Client: How does a small protein grip a site where an exposed strand offers backbone hydrogen bonds, yet greasy side chains sit among acidic and basic ones? My target is a bacterial nucleotidyltransferase.

Target sequence: MTSAFERLLADLSEAGVDYILVGGLAVAFCGHVRATEDVDILVQVDDENLARLLEVLAGFGEGAASGLQADDFTLEEGAIRVVEEFPLDIFTQMSGYRYEDLESMTTTRRVNDHTIRHLNIEGLITLKEESLRDKDQMDVAALRRIQEEEE

Starting minibinder: RRSYAYAYRPLEELLERSSEELLKARNAEVIIGGERIPLLEVDAEELWRRIDEEDENALIEMPDGERYRIADVSEEEFLRMFRELQRKARERRR

Predicted starting complex, target first:
Amino acid sequence: MTSAFERLLADLSEAGVDYILVGGLAVAFCGHVRATEDVDILVQVDDENLARLLEVLAGFGEGAASGLQADDFTLEEGAIRVVEEFPLDIFTQMSGYRYEDLESMTTTRRVNDHTIRHLNIEGLITLKEESLRDKDQMDVAALRRIQEEEE
Amino acid sequence: RRSYAYAYRPLEELLERSSEELLKARNAEVIIGGERIPLLEVDAEELWRRIDEEDENALIEMPDGERYRIADVSEEEFLRMFRELQRKARERRR
Repeated sequence: MTSAFERLLADLSEAGVDYILVGGLAVAFCGHVRATEDVDILVQVDDENLARLLEVLAGFGEGAASGLQADDFTLEEGAIRVVEEFPLDIFTQMSGYRYEDLESMTTTRRVNDHTIRHLNIEGLITLKEESLRDKDQMDVAALRRIQEEEE
Repeated sequence: RRSYAYAYRPLEELLERSSEELLKARNAEVIIGGERIPLLEVDAEELWRRIDEEDENALIEMPDGERYRIADVSEEEFLRMFRELQRKARERRR
């Protein structure tokens, strides 16, 4: 894994941002490693959390996100993409699920002196099982296999 | 281009717009793999293949700069939606 995305995630955790790492990187953290360059996070929409998020984003890379404001983050499908050394997608809703709906299906990973929070296997399956994309169904199959082996 | 930020929405939200607004898609572009291709010059089946094999983050950009991501639908739904968008963009008005 590259250290550039680990620094961003560590900064989010250090600032106390309520986020959950999702997508391909979270799948890799759960044991199904495949190539991914994107960082995908799901964030809680409330004024204090968004303020902390925006402060971290202003220092991310060359400052492409510095023009973002809290009201750019609505509880709708879609994302805000920030392209720096790597692409970061910021979601407030995914497949009808919000931060609060998935928050109990998370786990953590230590990276250096920081803790990164990501969806666990159950949460990733929840997000992906109704997807019609082949990639997502392959992820679900792999994650279910890993889950069975842990039982 | 190195650093930038933008918002994107699901493709189905574009199709919820009025027929008058959808006519503006005649000047829309597909952004895929670093290329910009006029929407009306794109073959829907070839676009799906490229999304599936090359760049799942492909976008449709409307003339007003709004961006729509194509992902998270079946091939059948994509072809239906994209072809409908192309048809609406080709309609003659008045």

Consultant: The binder lays its first strand along the target's, while its loops reach nearby charges. All structures and binding effects here are computed, with none measured. Each design modifies the parent sequence, meaning the best so far.

Client: The binder's Tyr6 pairs backbones with target Arg81 and rests against it. With leucine in place of Tyr6, is binding predicted to drop?

Consultant: Yes, it's predicted to drop. Leucine keeps the backbone bond but loses the packing, and binder Tyr8 loses its hydrogen bond to target Asp89. A flat ring probably suits arginine better than a branched chain.

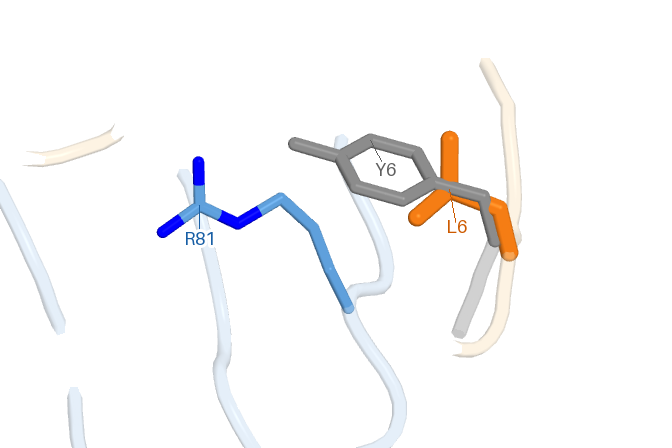
Leucine in place of Tyr6 beside target Arg81, with the old side chain gray, the new orange and the target blue. In every panel, a dashed line is a polar contact in that particular model; the discussion ignores those that don't recur across predictions.

Client: Should I expect serine in place of Ala7, which grazes target Ala79 and Ile80, to boost binding?

Consultant: Yes, a boost is likely, and serine joins the parent sequence. Its own contacts remain faint and don't explain the gain, though binder Asp72 now leans on target Arg133.

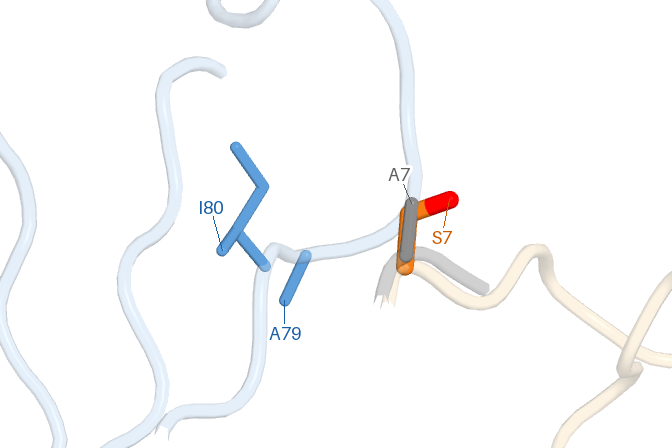
Serine in place of Ala7, near target Ala79 and Ile80.

Client: Binder Tyr6 now also makes a further hydrogen bond to target Arg81. What would you expect from glutamate in place of Tyr6?

Consultant: Expect much weaker binding, with no reliable bound arrangement. Opposite charge apparently cannot replace the ring against arginine.

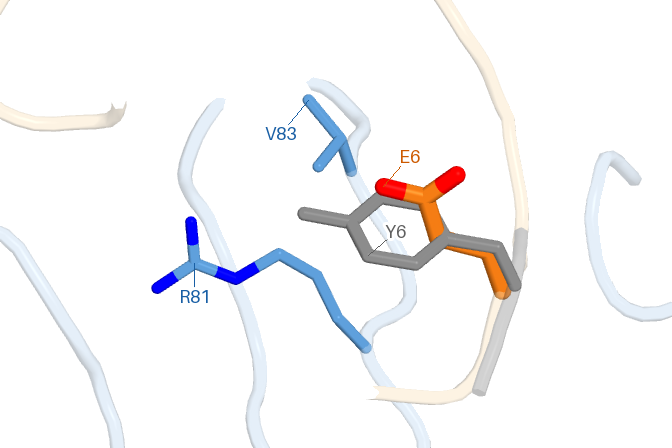
Glutamate in place of Tyr6, near target Arg81 and Val83.

Client: Assume histidine in place of Asp72, a loop residue touching target Arg133 near the similarly charged target Asp136. Is binding predicted to drop?

Consultant: No, it's predicted to stay level, so aspartate stays. Histidine only brushes Arg133, while binder Arg69 gains a salt bridge to target Asp89. Gains and losses may cancel.

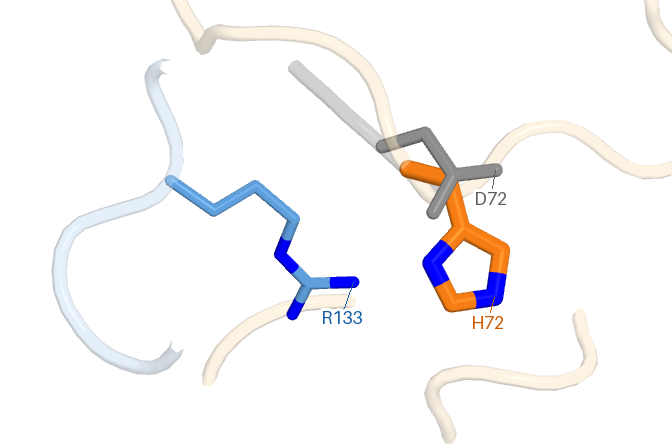
Histidine in place of Asp72, beside target Arg133.

Client: Binder Tyr8 lies against target Gly78, Ala79, Arg81 and Asp89, hydrogen bonding to Asp89 and Ala79's backbone. Should lysine in place of Tyr8 boost binding?

Consultant: No, expect a steep decline, and no convincing complex emerges. Lysine probably cannot reproduce the ring's broad packing, and Arg81 may repel it.

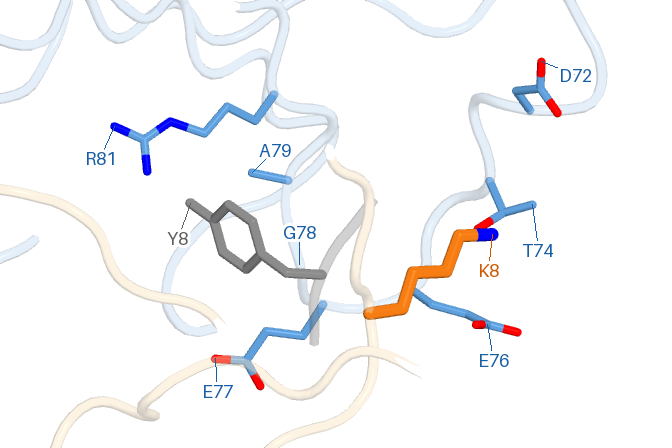
Lysine in place of Tyr8, with target residues including Gly78, Ala79 and Arg81.

Client: What about combining glutamine in place of Tyr6, tryptophan in place of Tyr8 and tyrosine in place of Asn57? All the originals touch target Arg81, and Asn57, in a loop, hydrogen bonds to it and target Asp38.

Consultant: Expect far weaker binding. The binder has no dependable placement. Disrupting Arg81's surroundings is a plausible cause, but no single mutation can be blamed.

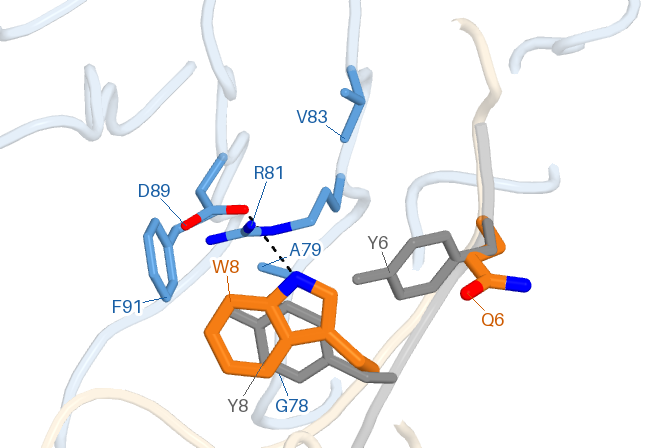
Tryptophan in place of Tyr8 and glutamine in place of Tyr6, with target residues including Arg81, Asp89 and Phe91.

Client: Assume aspartate in place of the binder's Glu77, a helix residue skimming target Leu132. Does predicted binding fall?

Consultant: Yes, it's predicted to fall. Aspartate holds no lasting contact, perhaps for lack of reach. Binder Asp72 also stops packing against target Arg133, although binder Ala71 gains a backbone hydrogen bond there.

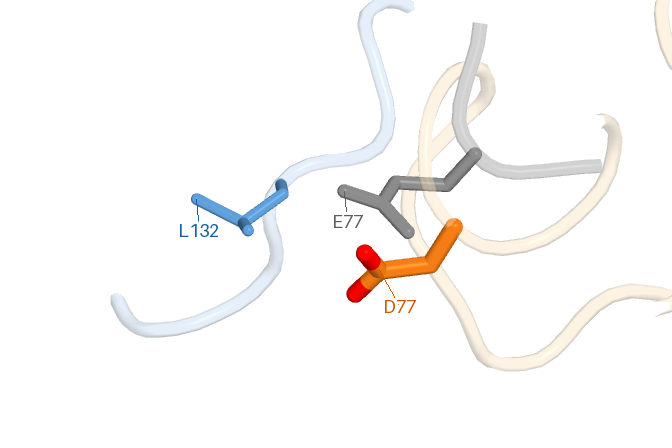
Aspartate in place of binder Glu77, near target Leu132.

Client: Binder Glu13, in the first helix, lightly touches the target's Glu77. Should I expect a boost from aspartate in place of Glu13?

Consultant: No, expect essentially no change, so the parent sequence stands. The charge and the faint contact persist, which may be why shortening matters little.

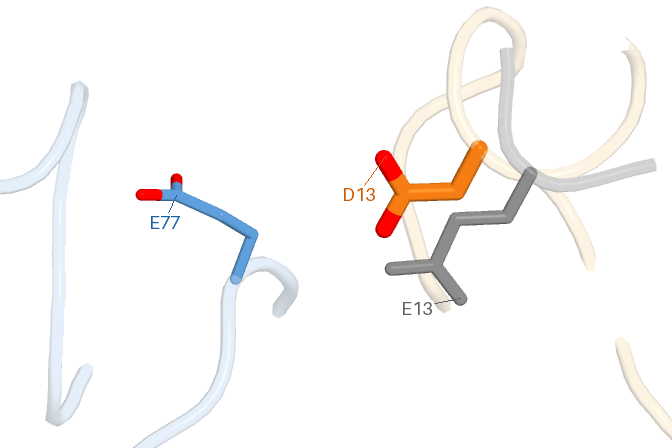
Aspartate in place of Glu13, near target Glu77.

Client: Binder Tyr4 pairs backbones with target Val83 and packs against it. What would tryptophan in place of Tyr4 do?

Consultant: Expect weaker binding, likely. The backbone bond survives, but the larger ring packs against target Ala64 instead. That shift, with packing lost elsewhere at target Gly78 and Arg133, may explain the decline.

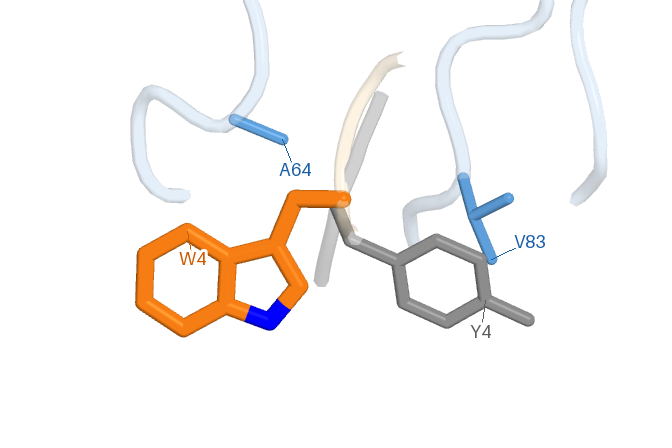
Tryptophan in place of Tyr4, near target Ala64 and Val83.

Client: Assume isoleucine in place of Tyr4, with asparagine in place of both Glu56 and Asp72. On the target, the tyrosine touches Val83, the aspartate touches Arg133, and the glutamate forms salt bridges with Arg133 and Lys135. Is binding predicted to drop?

Consultant: Yes, it's predicted to drop sharply. Isoleucine preserves the Val83 contacts, but binder Asn56 loses the bridges and Asn72 scarcely reaches Arg133. Removing acids beside this basic patch may be costly, though the mutations aren't separated.

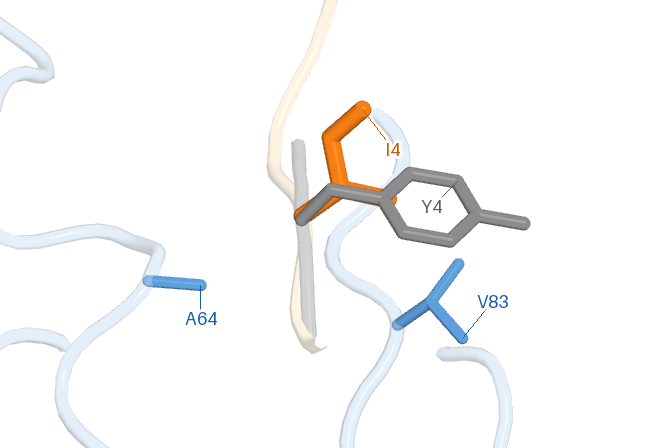
Isoleucine in place of Tyr4, near target Ala64 and Val83.

Client: Should I expect phenylalanine in place of Asp72, which rests against target Arg133, to boost binding?

Consultant: No, expect a large decline, without a trustworthy bound structure. Since histidine is tolerated, the likelier problem is a bulky, wholly nonpolar ring among charges, rather than the missing acid.

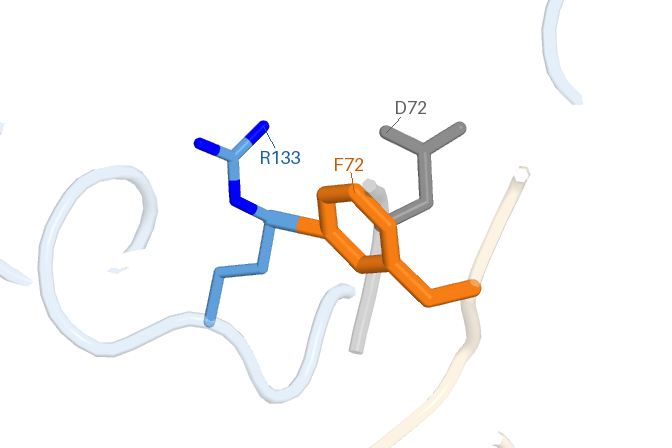
Phenylalanine in place of Asp72, beside target Arg133.

Client: Binder Arg69 sits on a later strand, near the like charge of target Arg133. What would you expect from histidine in place of Arg69?

Consultant: Expect much weaker binding, despite removing that repulsion. Histidine grazes target Arg81, binder Tyr8 leaves target Gly78, and binder Glu13 approaches the target's acidic Glu77. These shifts don't fully explain so large a loss.

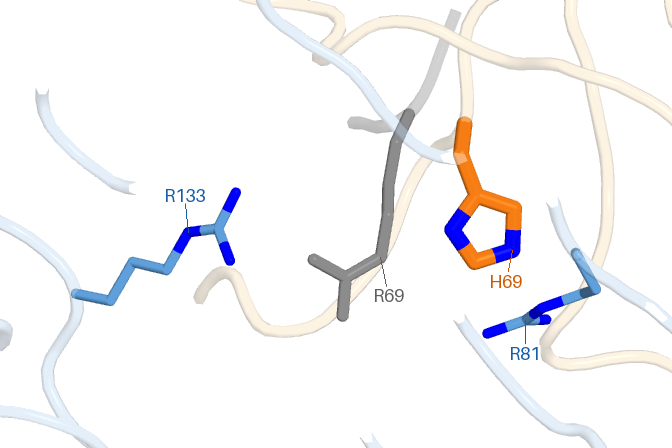
Histidine in place of Arg69, near target Arg81 and Arg133.

Client: Assume isoleucine in place of Ala5, which touches target Val82 from the first strand. Is binding predicted to drop?

Consultant: No, it's predicted to rise, and isoleucine enters the parent sequence. It reaches target Ala65, Leu68 and Ile80 as well as Val82, probably filling hydrophobic space that alanine leaves empty. Binder Ser7 also settles against Ile80, and binder Arg69 bridges to target Asp89.

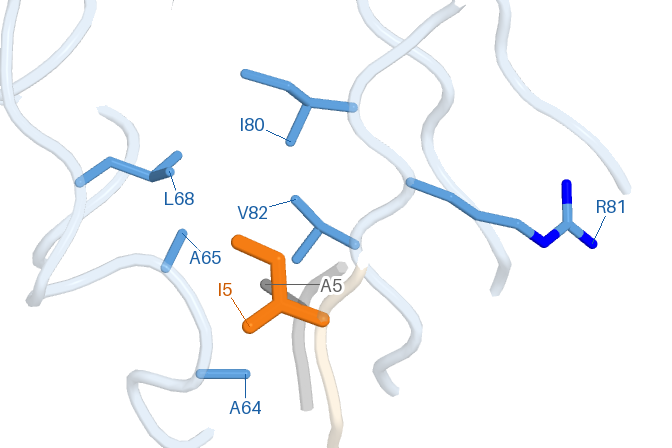
Isoleucine in place of Ala5, with target residues including Ala65, Leu68, Ile80 and Val82.

Client: Binder Asn57 now only brushes target Arg81. Should aspartate in place of Asn57 boost binding?

Consultant: No, expect little change, so this design isn't kept. Aspartate forms a salt bridge with Arg81, and others appear elsewhere, but binder Glu56 and Arg69 lose theirs to target Lys135 and Asp89. The exchange seems roughly even.

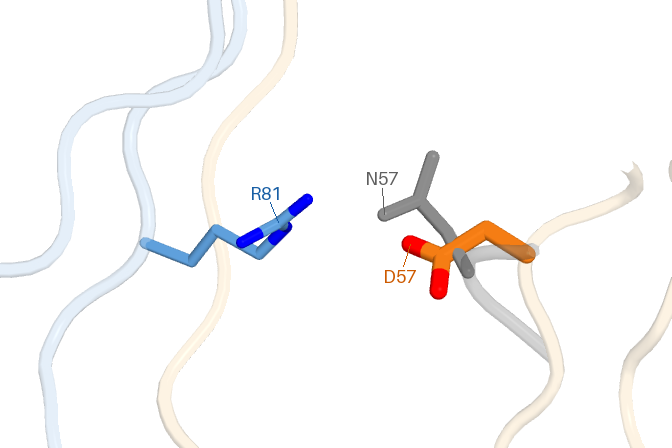
Aspartate in place of Asn57 beside target Arg81, with the old binder overlaid on the new pose.

Client: What would you expect from alanine in place of both Glu16 and Val73, plus aspartate in place of Asn57? Glu16, in a helix, has no stable target contact, while the loop residues Val73 and Asn57 graze target Arg133 and Arg81, respectively.

Consultant: Expect stronger binding, probably, and all these mutations are kept. Aspartate again bridges to Arg81, which binder Arg69 now packs against. Binder Ala16 makes no lasting contact, and Ala73 only skims Arg133. Since aspartate alone changes little, one or both alanines presumably contribute, though their contacts don't show how.

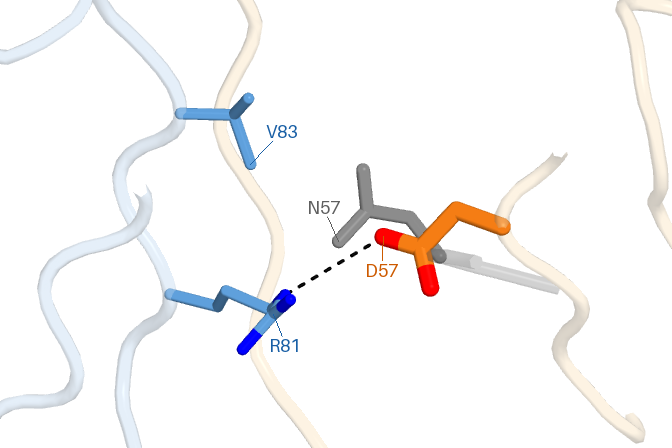
Aspartate in place of Asn57 near target Arg81 and Val83, with the old binder overlaid on the new pose.

Client: Which design is best overall?

Consultant: That one, carrying Ile5, Ser7, Ala16, Asp57 and Ala73. It is predicted to bind far better than the start, with a confidently modelled interface.

Final sequence: RRSYIYSYRPLEELLARSSEELLKARNAEVIIGGERIPLLEVDAEELWRRIDEEDEDALIEMPDGERYRIADASEEEFLRMFRELQRKARERRR

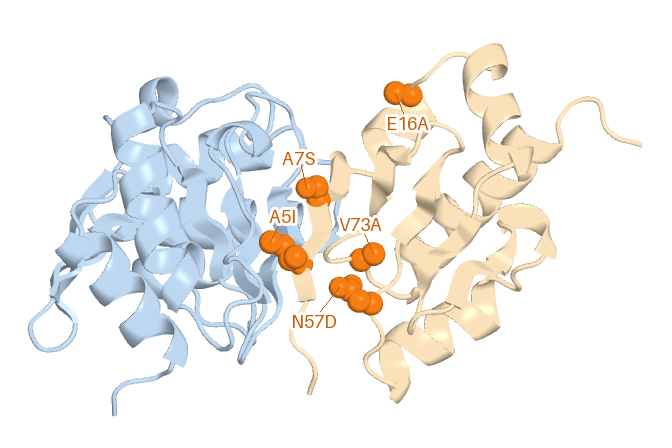
The final complex, with the target pale blue, the binder pale orange and side chains differing from the start as orange spheres.

Client: So what does this target want from a binder?

Consultant: The predictions favor a strand whose Tyr4, Tyr6 and Tyr8 pair backbones with target Val83, Arg81 and Ala79 and pack against them. Between those tyrosines, they favor isoleucine at position 5 for the hydrophobic patch, and serine at 7.

Around the strand, they favor keeping the binder's Arg69 and full-length Glu77. Aspartate at 57 complements target Arg81, but improves predicted binding only in the design with alanines at 16 and 73, so a new salt bridge is no guarantee. They argue against leucine or glutamate at binder position 6, lysine at 8, tryptophan at 4, histidine at 69 and phenylalanine at 72, and suggest caution about removing the acids at 56 and 72 together.